Researcher: The target is a CULT domain-containing protein from unclassified Gammaproteobacteria.

Target sequence: MDTVIPCYWFDTTGNPDAVAKVREHEADIDRGKKIRCRSCEHIVTDDGQRIAVDNSHSHHKTNPNGVEYHFQCFGQAPGCDAYGVATAEHTWFTGYRWQIAVCNSCGEHLGWYFRGEASFYGLITARLIQDAERPG

Starting minibinder: NEEEKKEREKALRTIERNAKKLIKEMLKNDEEYRKELEELYKELKEAFEDEEKFKEIAQKVFKFFRKYLQ

In silico complex, binder last:
């Protein structure tokens, strides 16, 4: 199964055209609700991509600077780019290295791409618009 | 070359958005680190037309971001 290629910038991974084509096909058949960047409304992923990591879809974590995040886990997030060299420093998930993940339209920091055995995105819920769970 | 320019514009927009946020919100009491990021951003903009130099500086910026945007 095609792996999401999270960032072409500073990343030596494969053909972006091939990855983009697969994502368009999945989007065409995906009936899940769209999930968007709160800053620019760009579609970044969808409900069909939700996964559980360490037995939970949602996580509450604090970084070394004391910043608290509430984020949710997604298998793929085609509307995000991941930047930088992946690091294991302070990782919240043993066995995973992480990169900063941003909205690939407006650049908003939306979370992290966790690279490991089964790579995934952690996306900060306060920075998303979730159609199925829109506030009332 | 046009595609490379578009990627540099995208990276610059990403860096600009996040650098301004960090300087204002997380580095206001860390003058040394704030000045470091401000200088990197200035150098990045000045290097925009030099693909190789731009990429080199952008890598330093994202390494800097890694310290604060986990």
């Amino acid at each position: 199964m095609d792996t999401v290629i999270p960032c072409y910038w500073f990343d030596t991974t494969g053909n972006p055209d091939a990855v983009a084509k697969v994502r368009e096909h999945e989007a065409d058949i995906d009936r899940g609700k769209k999930i968007r960047c709160r800053s620019c409304e760009h579609i970044v992923t969808d409900d069909g991509q939700r996964i559980a990591v360490d037995n939970s879809h949602s996580h509450h974590k604090t970084n070394p600077n004391g910043v608290e995040y509430h984020f949710q886990c997604f298998g793929q997030a085609p509307g995000c780019d991941a930047y930088g060299v992946a690091t294991a420093e302070h990782t919240w998930f043993t066995g995973y290295r992480w990169q900063i993940a941003v909205c690939n339209s407006c650049g908003e920091h939306l979370g992290w791409y966790f690279r490991g055995e089964a790579s995934f995105y952690g996306l900060i819920t306060a920075r998303l618009i979730q159609d199925a769970e829109r506030p009332g | 070359n046009e595609e490379e320019k578009k990627e540099r514009e995208k990276a610059l927009r990403t860096i600009e958005r996040n650098a301004k946020k960090l300087i204002k919100e997380m580095l206001k009491n860390d003058e040394e680190y704030r000045k470091e990021l401000e200088e990197l951003y200035k150098e990045l903009k000045e290097a925009f037309e030099d693909e190789e130099k731009f990429k080199e500086i952008a890598q330093k910026v994202f390494k800097f971001f890694r310290k604060y945007l986990q």

Every structure and outcome here is predicted, and none rests on a binding measurement.

How does the design with A11G, K55L and L69A fare?

Modeller: It ranks far worse than the starting parent, with no reliable binding pose. In the parent, binder Ala11 and Lys55 rest on target Trp9 and Phe10, while binder Leu69 lies against target Ile100 and His109. Alanine would cover less of that patch, and glycine may loosen helix 1, but the effects can't be separated.

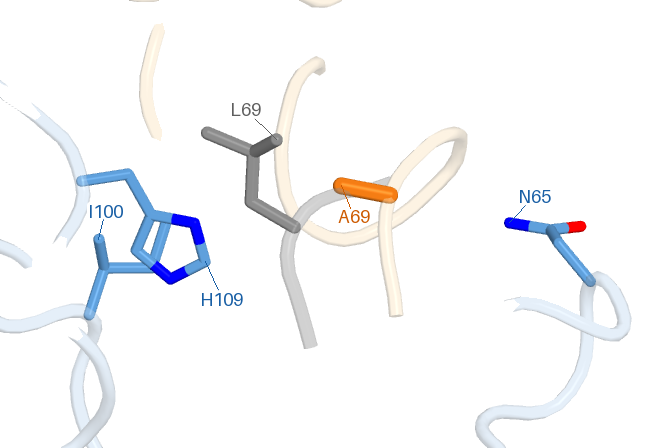
L69A laid onto the parent's pose, with the old side chain gray, the new one orange, and target Asn65, Ile100 and His109 blue. Here and below, any dashes link polar atoms that lie close in one sampled model; the text goes by what most predictions agree on, which may be fewer bonds.

Researcher: What about R8A with K55E?

Modeller: This design ranks far worse. Binder position 8 has no lasting contact with the target either way. In helix 3, Lys55 leans on target Phe10, and glutamate gives that up. Lysine's longer hydrocarbon stem may suit the ring better, though that loss hardly explains so large a drop.

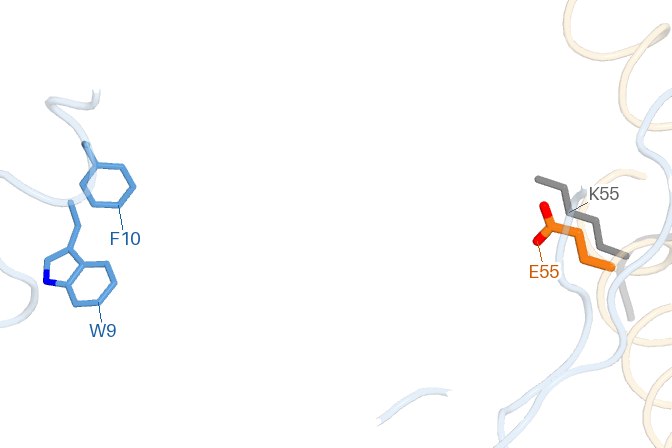
K55E with target Trp9 and Phe10.

Researcher: And two aromatic replacements, R13Y and F65W?

Modeller: They rank far worse than the parent. Binder Arg13 hydrogen-bonds to the backbone of target Ser105, whereas tyrosine rests against Cys106. Binder Trp65 presses on target Ile100, which phenylalanine only grazes. Other packing appears too, but binder Leu69 loses its packing against target His109, so the added bulk may disturb the existing fit.

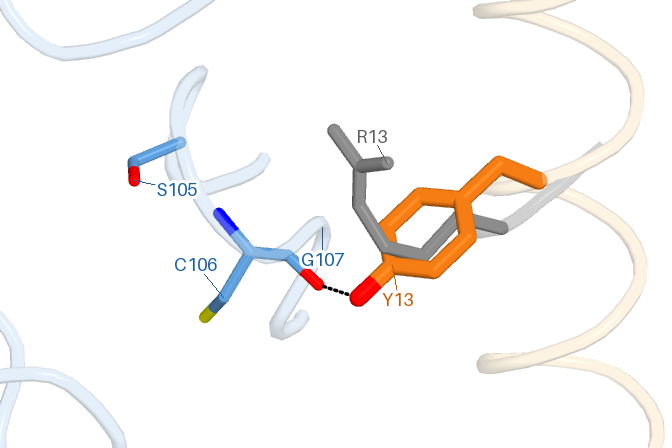
R13Y with target Ser105, Cys106 and Gly107.

Researcher: What do Q59E and K67R do in helix 3?

Modeller: The design ranks better and becomes the parent. Binder Gln59 lies against target Phe10, but glutamate sits on the loop at Gly84 and Val85 and hydrogen-bonds to the Val85 backbone. A carboxylate is a good acceptor for a backbone NH. Binder position 67 keeps its main-chain hydrogen bond to target Asn65. The visible change is at 59, though neither mutation appears alone.

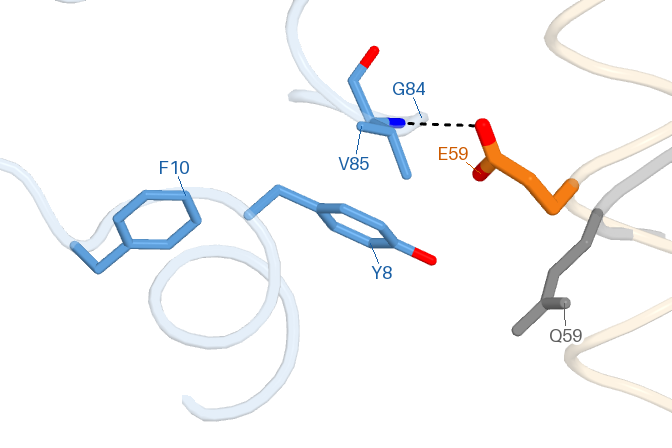
Q59E with target Tyr8, Phe10, Gly84 and Val85.

Researcher: Building on that, how do K10R and F65D compare?

Modeller: Far worse, and the binder shifts on the target. In helix 1, Lys10 forms a salt bridge with target Asp81, while Arg10 lies on target Phe10 instead. Binder Asp65 hydrogen-bonds to target Tyr83, and binder Arg17 loses its hold on target Cys106 and Gly107. Putting a charge in place of a hydrophobic ring may drive the rearrangement.

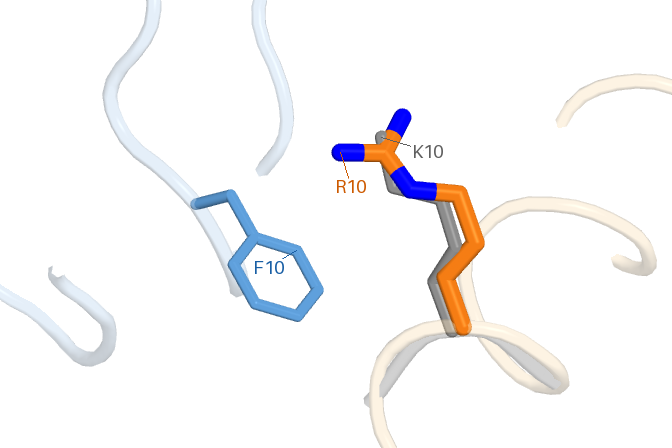
K10R with target Phe10, the old binder laid onto the new pose.

Researcher: Take K10N, R66G and L69E together.

Modeller: That design ranks far worse, and its placement is uncertain. Asparagine can't reproduce binder Lys10's salt bridge. Binder Arg66 hydrogen-bonds to the target's Val85 backbone and lies along Thr87 and Trp98, all beyond a glycine. Glutamate at binder position 69 would bring charge up against greasy target Ile100. Any of these could be costly.

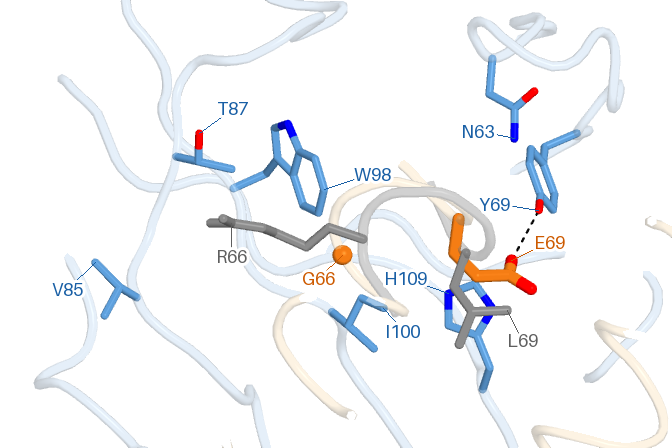
L69E and R66G with target Asn63, Tyr69, Val85, Thr87, Trp98, Ile100 and His109.

Researcher: Where do K10Y, K21M and Q70E leave things?

Modeller: The ranking is far worse, without a dependable pose. Binder Lys10 and Lys21 pair with target Asp81 and Glu108, and both charges go, although Lys21 also sits near target Arg127's like charge. The binder's terminal Gln70 nestles among target Asn63, His90, Trp92 and Trp98 and hydrogen-bonds to the His90 backbone. Glutamate lacks its amide donor and may be harder to bury.

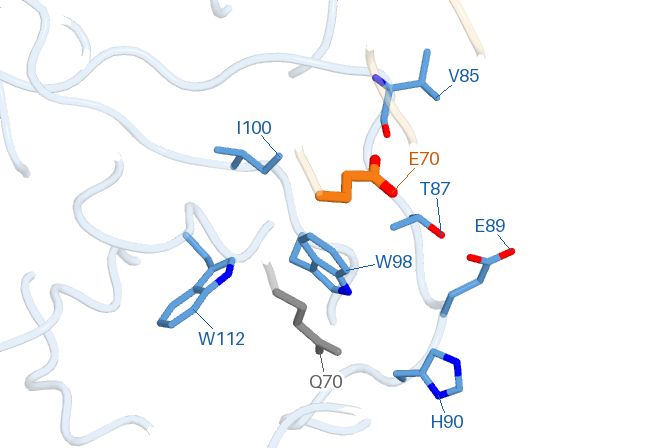
Q70E laid onto the parent's pose, with target Thr87, Glu89, His90, Trp98 and Trp112.

Researcher: How about T14V, F62Y and F65S?

Modeller: Together they rank far worse, and the pose moves. Binder Thr14 touches target Tyr83 and Val102, while valine keeps only Tyr83. Binder Tyr62 covers target Tyr83 and Gly84 as phenylalanine does, and binder Ser65 only brushes the target. Elsewhere, binder Lys10's salt bridge and Arg17's contacts with target Cys106 disappear. Phe65 may support the binder's own shape, despite touching so little of the target.

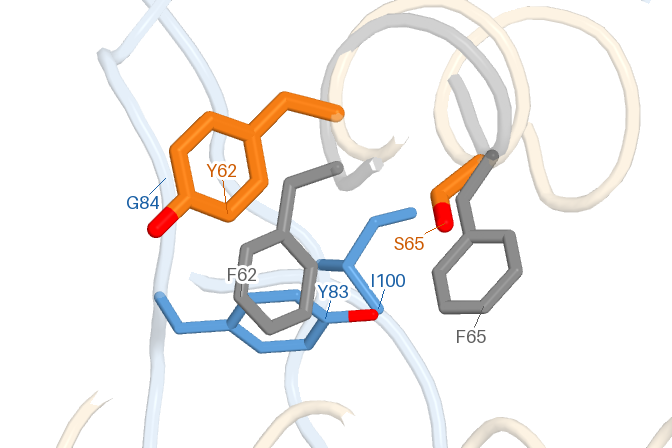
F62Y and F65S with target Tyr83, Gly84 and Ile100.

Researcher: What happens with K10L, R17F and F62I?

Modeller: They rank far worse, leaving no trustworthy pose. Binder Arg17 normally lies along the target loop from Cys106 to Glu108, hydrogen-bonds to Ser39 and the Cys106 backbone, and pairs with Glu108. Phenylalanine can supply none of that polar chemistry. The binder also loses Lys10's charge and the Phe62 ring beside target Tyr83.

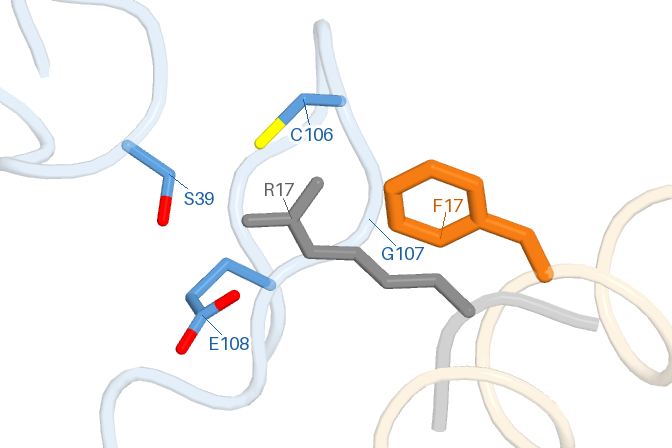
R17F with target Ser39, Cys106, Gly107 and Glu108.

Researcher: And N18K combined with E59S?

Modeller: This pair ranks far worse, and the binder can't be placed with confidence. In the parent, binder Asn18 and Glu59 hydrogen-bond to the target backbone at Gly107 and Val85. Such bonds depend on reach, so lysine may be too long for the first and serine too short for the second.

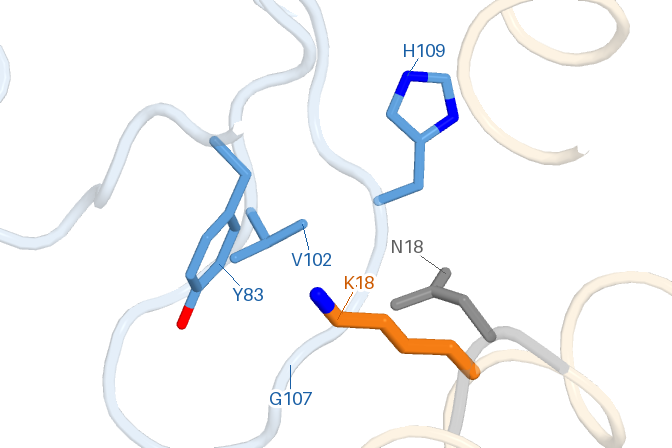
N18K with target Tyr83, Val102, Gly107 and His109.

Researcher: What comes of R13Q, F62W and L69N?

Modeller: A far worse ranking, with no clear pose. Binder Arg13 has no stable contact in this parent, and tryptophan at 62 might crowd target Tyr83 and Gly84. Binder Leu69 both packs against the target and hydrogen-bonds through its backbone to target His109 and Trp112. Asparagine is similar in size but polar, and may seat that backbone less well.

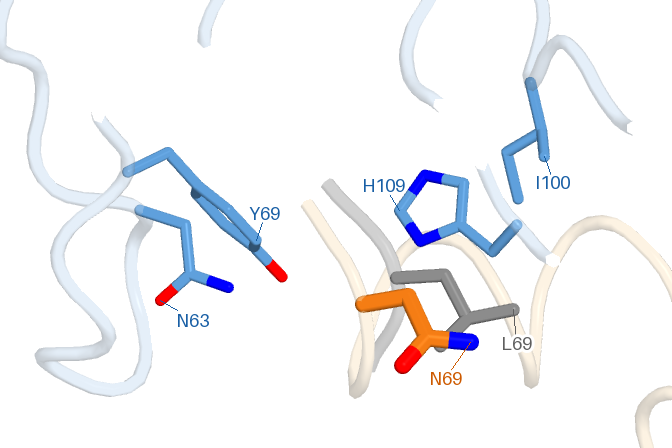
L69N with target Asn63, Tyr69, Ile100 and His109.

Researcher: How does the design with K5R, K10R and R66M rank?

Modeller: Far worse than the parent, and no convincing pose emerges. Binder Lys5 makes no sustained contact, and arginine at 10 retains the charge that pairs with target Asp81. R66M is the likelier cause, since methionine's side chain can't donate arginine's hydrogen bond to the target's Val85 backbone.

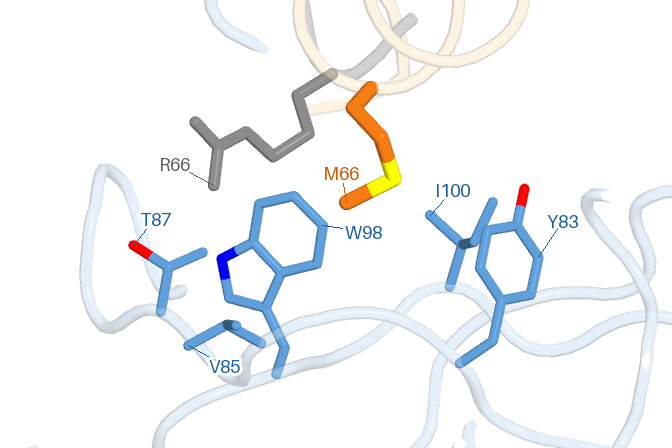
R66M with target Tyr83, Val85, Thr87, Trp98 and Ile100.

Researcher: What is the effect of A11V and E59I?

Modeller: The design ranks about level, so the parent stays. Binder Val11 settles against target Tyr83, which alanine only skims, and binder Thr14 gains contact with target Gly107. Binder Ile59 loses glutamate's hydrogen bond and scarcely reaches target Val85. Gains and losses may cancel, and that bond appears dispensable in this combination.

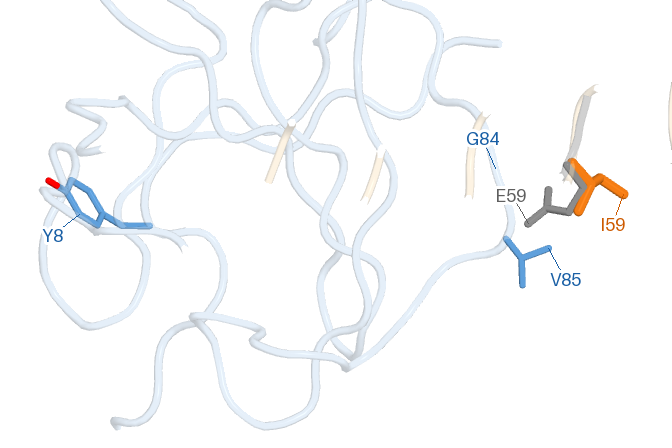
E59I with target Tyr8, Gly84 and Val85.

Researcher: Consider K10R, T14A and K53L.

Modeller: This one ranks better, and all three mutations pass into the new parent. Binder Arg10 keeps the salt bridge to target Asp81 and adds packing against Asn104. Binder Ala14 gives up target Tyr83 but keeps Val102, while binder Leu53, like the lysine, stays off the target.

The binder's Ala11 backbone now hydrogen-bonds to target Tyr83, and its Arg13 meets target Cys106. In exchange, binder Arg17 loses its bond to Cys106, and binder Phe62 leaves target Gly84. The smaller residue at 14 may let helix 1 sit more snugly, but no mutation can be credited alone. The earlier K10R designs may have suffered from their other changes.

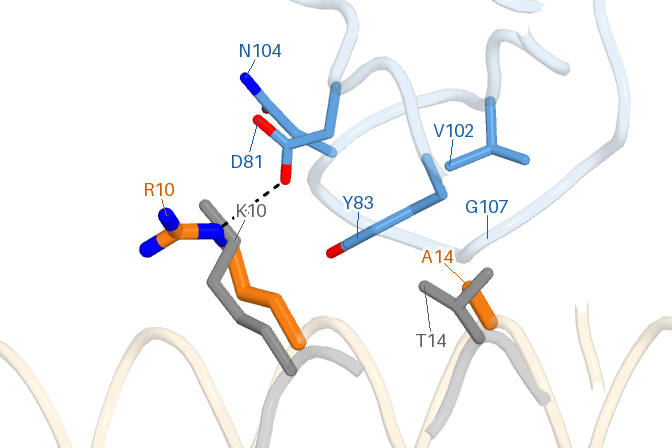
K10R and T14A with target Asp81, Tyr83, Val102, Asn104 and Gly107.

Researcher: From that parent, what about I57T and R66M?

Modeller: They rank far worse, with the pose unresolved. Binder Ile57 has no regular contact with the target, though threonine could weaken the binder's own packing. Methionine at 66 again removes the group that bonds to target Val85.

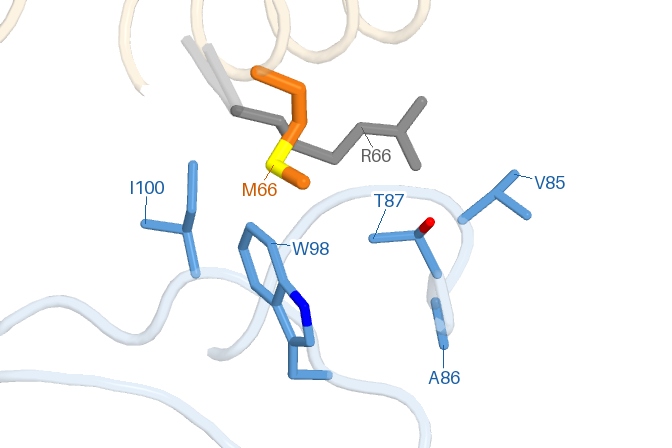
R66M laid onto the parent's pose, with target Val85, Ala86, Thr87, Trp98 and Ile100.

Researcher: And R66M alongside K6R and K24E?

Modeller: That also ranks far worse. Binder positions 6 and 24 make no persistent contact before or after. Met66 still lies on target Thr87 and Trp98, but its bond to Val85 is gone. Binder Glu59 loses its own bond to Val85 too, and binder Arg10 leaves target Asn104. Packing alone seems insufficient at 66, where arginine may steady the hold on that whole loop.

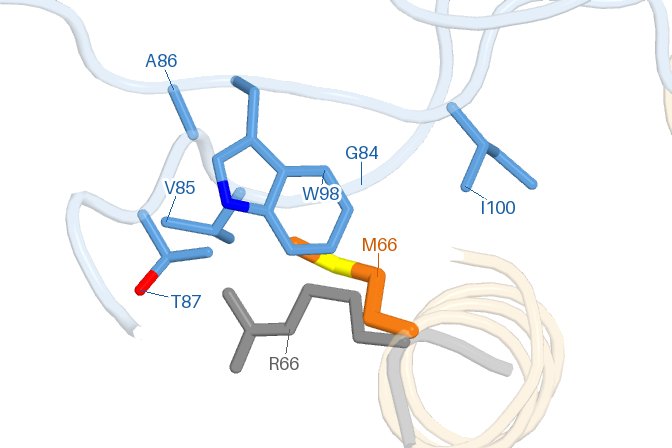
R66M with target Gly84, Val85, Thr87, Trp98 and Ile100.

Researcher: What if I23M accompanies R66M?

Modeller: The design ranks far worse and has no well-defined pose. Binder Ile23 isn't a steady part of the interface, and its replacement is fairly conservative. R66M never appears alone, but its poor showing with such different partners points to the loss of arginine.

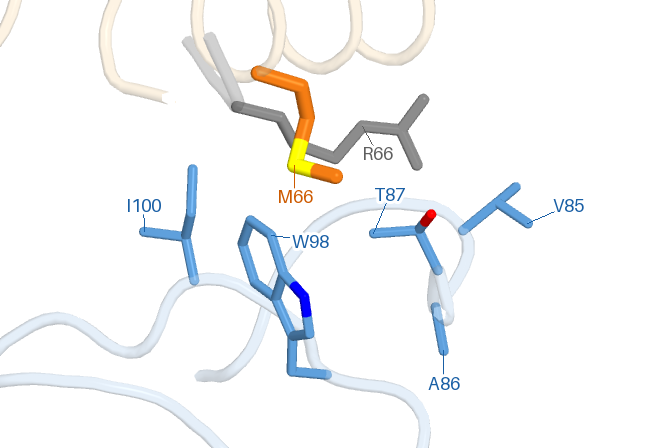
R66M laid onto the parent's pose, with target Val85, Thr87 and Trp98.

Researcher: How do A14E, R17H and R66H fare?

Modeller: They rank far worse than the parent. Binder Glu14 leaves target Val102 for Tyr83 and Asp81, putting like charges together. Binder His17 bonds to the target's Cys106 backbone and touches Gly107, but lacks arginine's links to Ser39 and Glu108. Binder His66 keeps the packing without the Val85 bond. Binder Ala11 and Arg13 also lose their hydrogen bonds, and a little new packing from helix 3 apparently can't compensate.

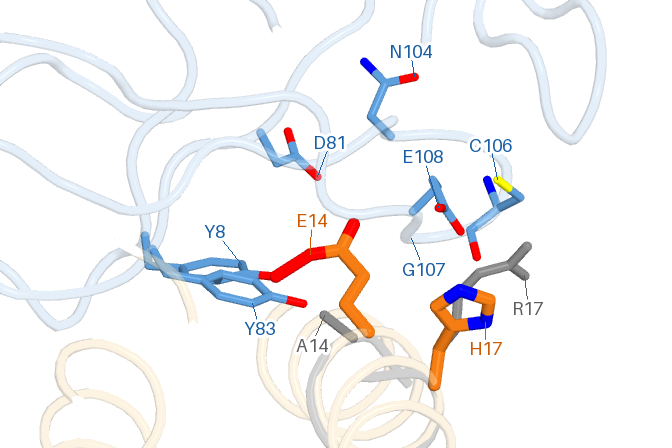
R17H and A14E with target Asp81, Tyr83, Cys106, Gly107 and Glu108, the old binder laid onto the new pose.

Researcher: Which design is best overall?

Modeller: The one carrying K10R, T14A, K53L, Q59E and K67R. It ranks far better than the start, and its interface is predicted with confidence.

Final sequence: NEEEKKERERALRAIERNAKKLIKEMLKNDEEYRKELEELYKELKEAFEDEELFKEIAEKVFKFFRRYLQ

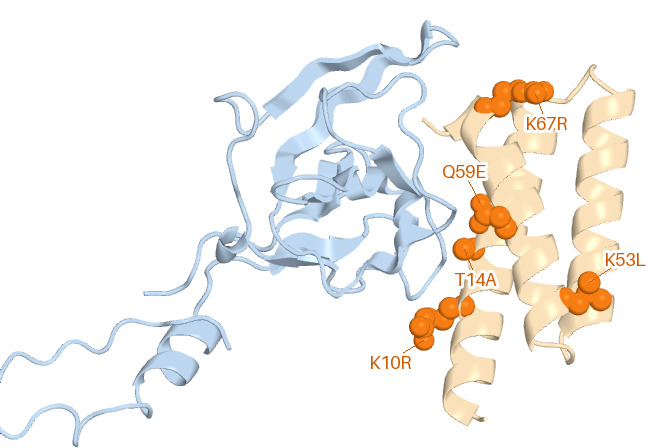
The whole final complex, with the target pale blue, the binder pale orange, and side chains that differ from the start as orange spheres.

Researcher: What does this target want from a binder?

Modeller: On binder helix 1, the predictions favor positive side chains at 10 and 17, facing target Asp81 and Glu108. Between them, alanine fits at 14 against target Val102, and a small nonpolar residue at 11 beside Tyr83. Binder Arg13 and Asn18 supply hydrogen bonds to the target backbone at Ser105 and Gly107.

On helix 3, they favor Phe62 against target Tyr83, Leu69 against Ile100 and His109, and most clearly Arg66, which combines packing on Thr87 and Trp98 with a bond to Val85. Binder Glu59 suits the same loop, though it seems replaceable. The terminal Gln70 fits among target His90, Trp92 and Trp98.

The predictions argue against replacing binder Arg17, Arg66 or Phe65, placing an acid near target Asp81, or making binder position 69 small or polar. Because every design combines mutations, each preference remains an inference.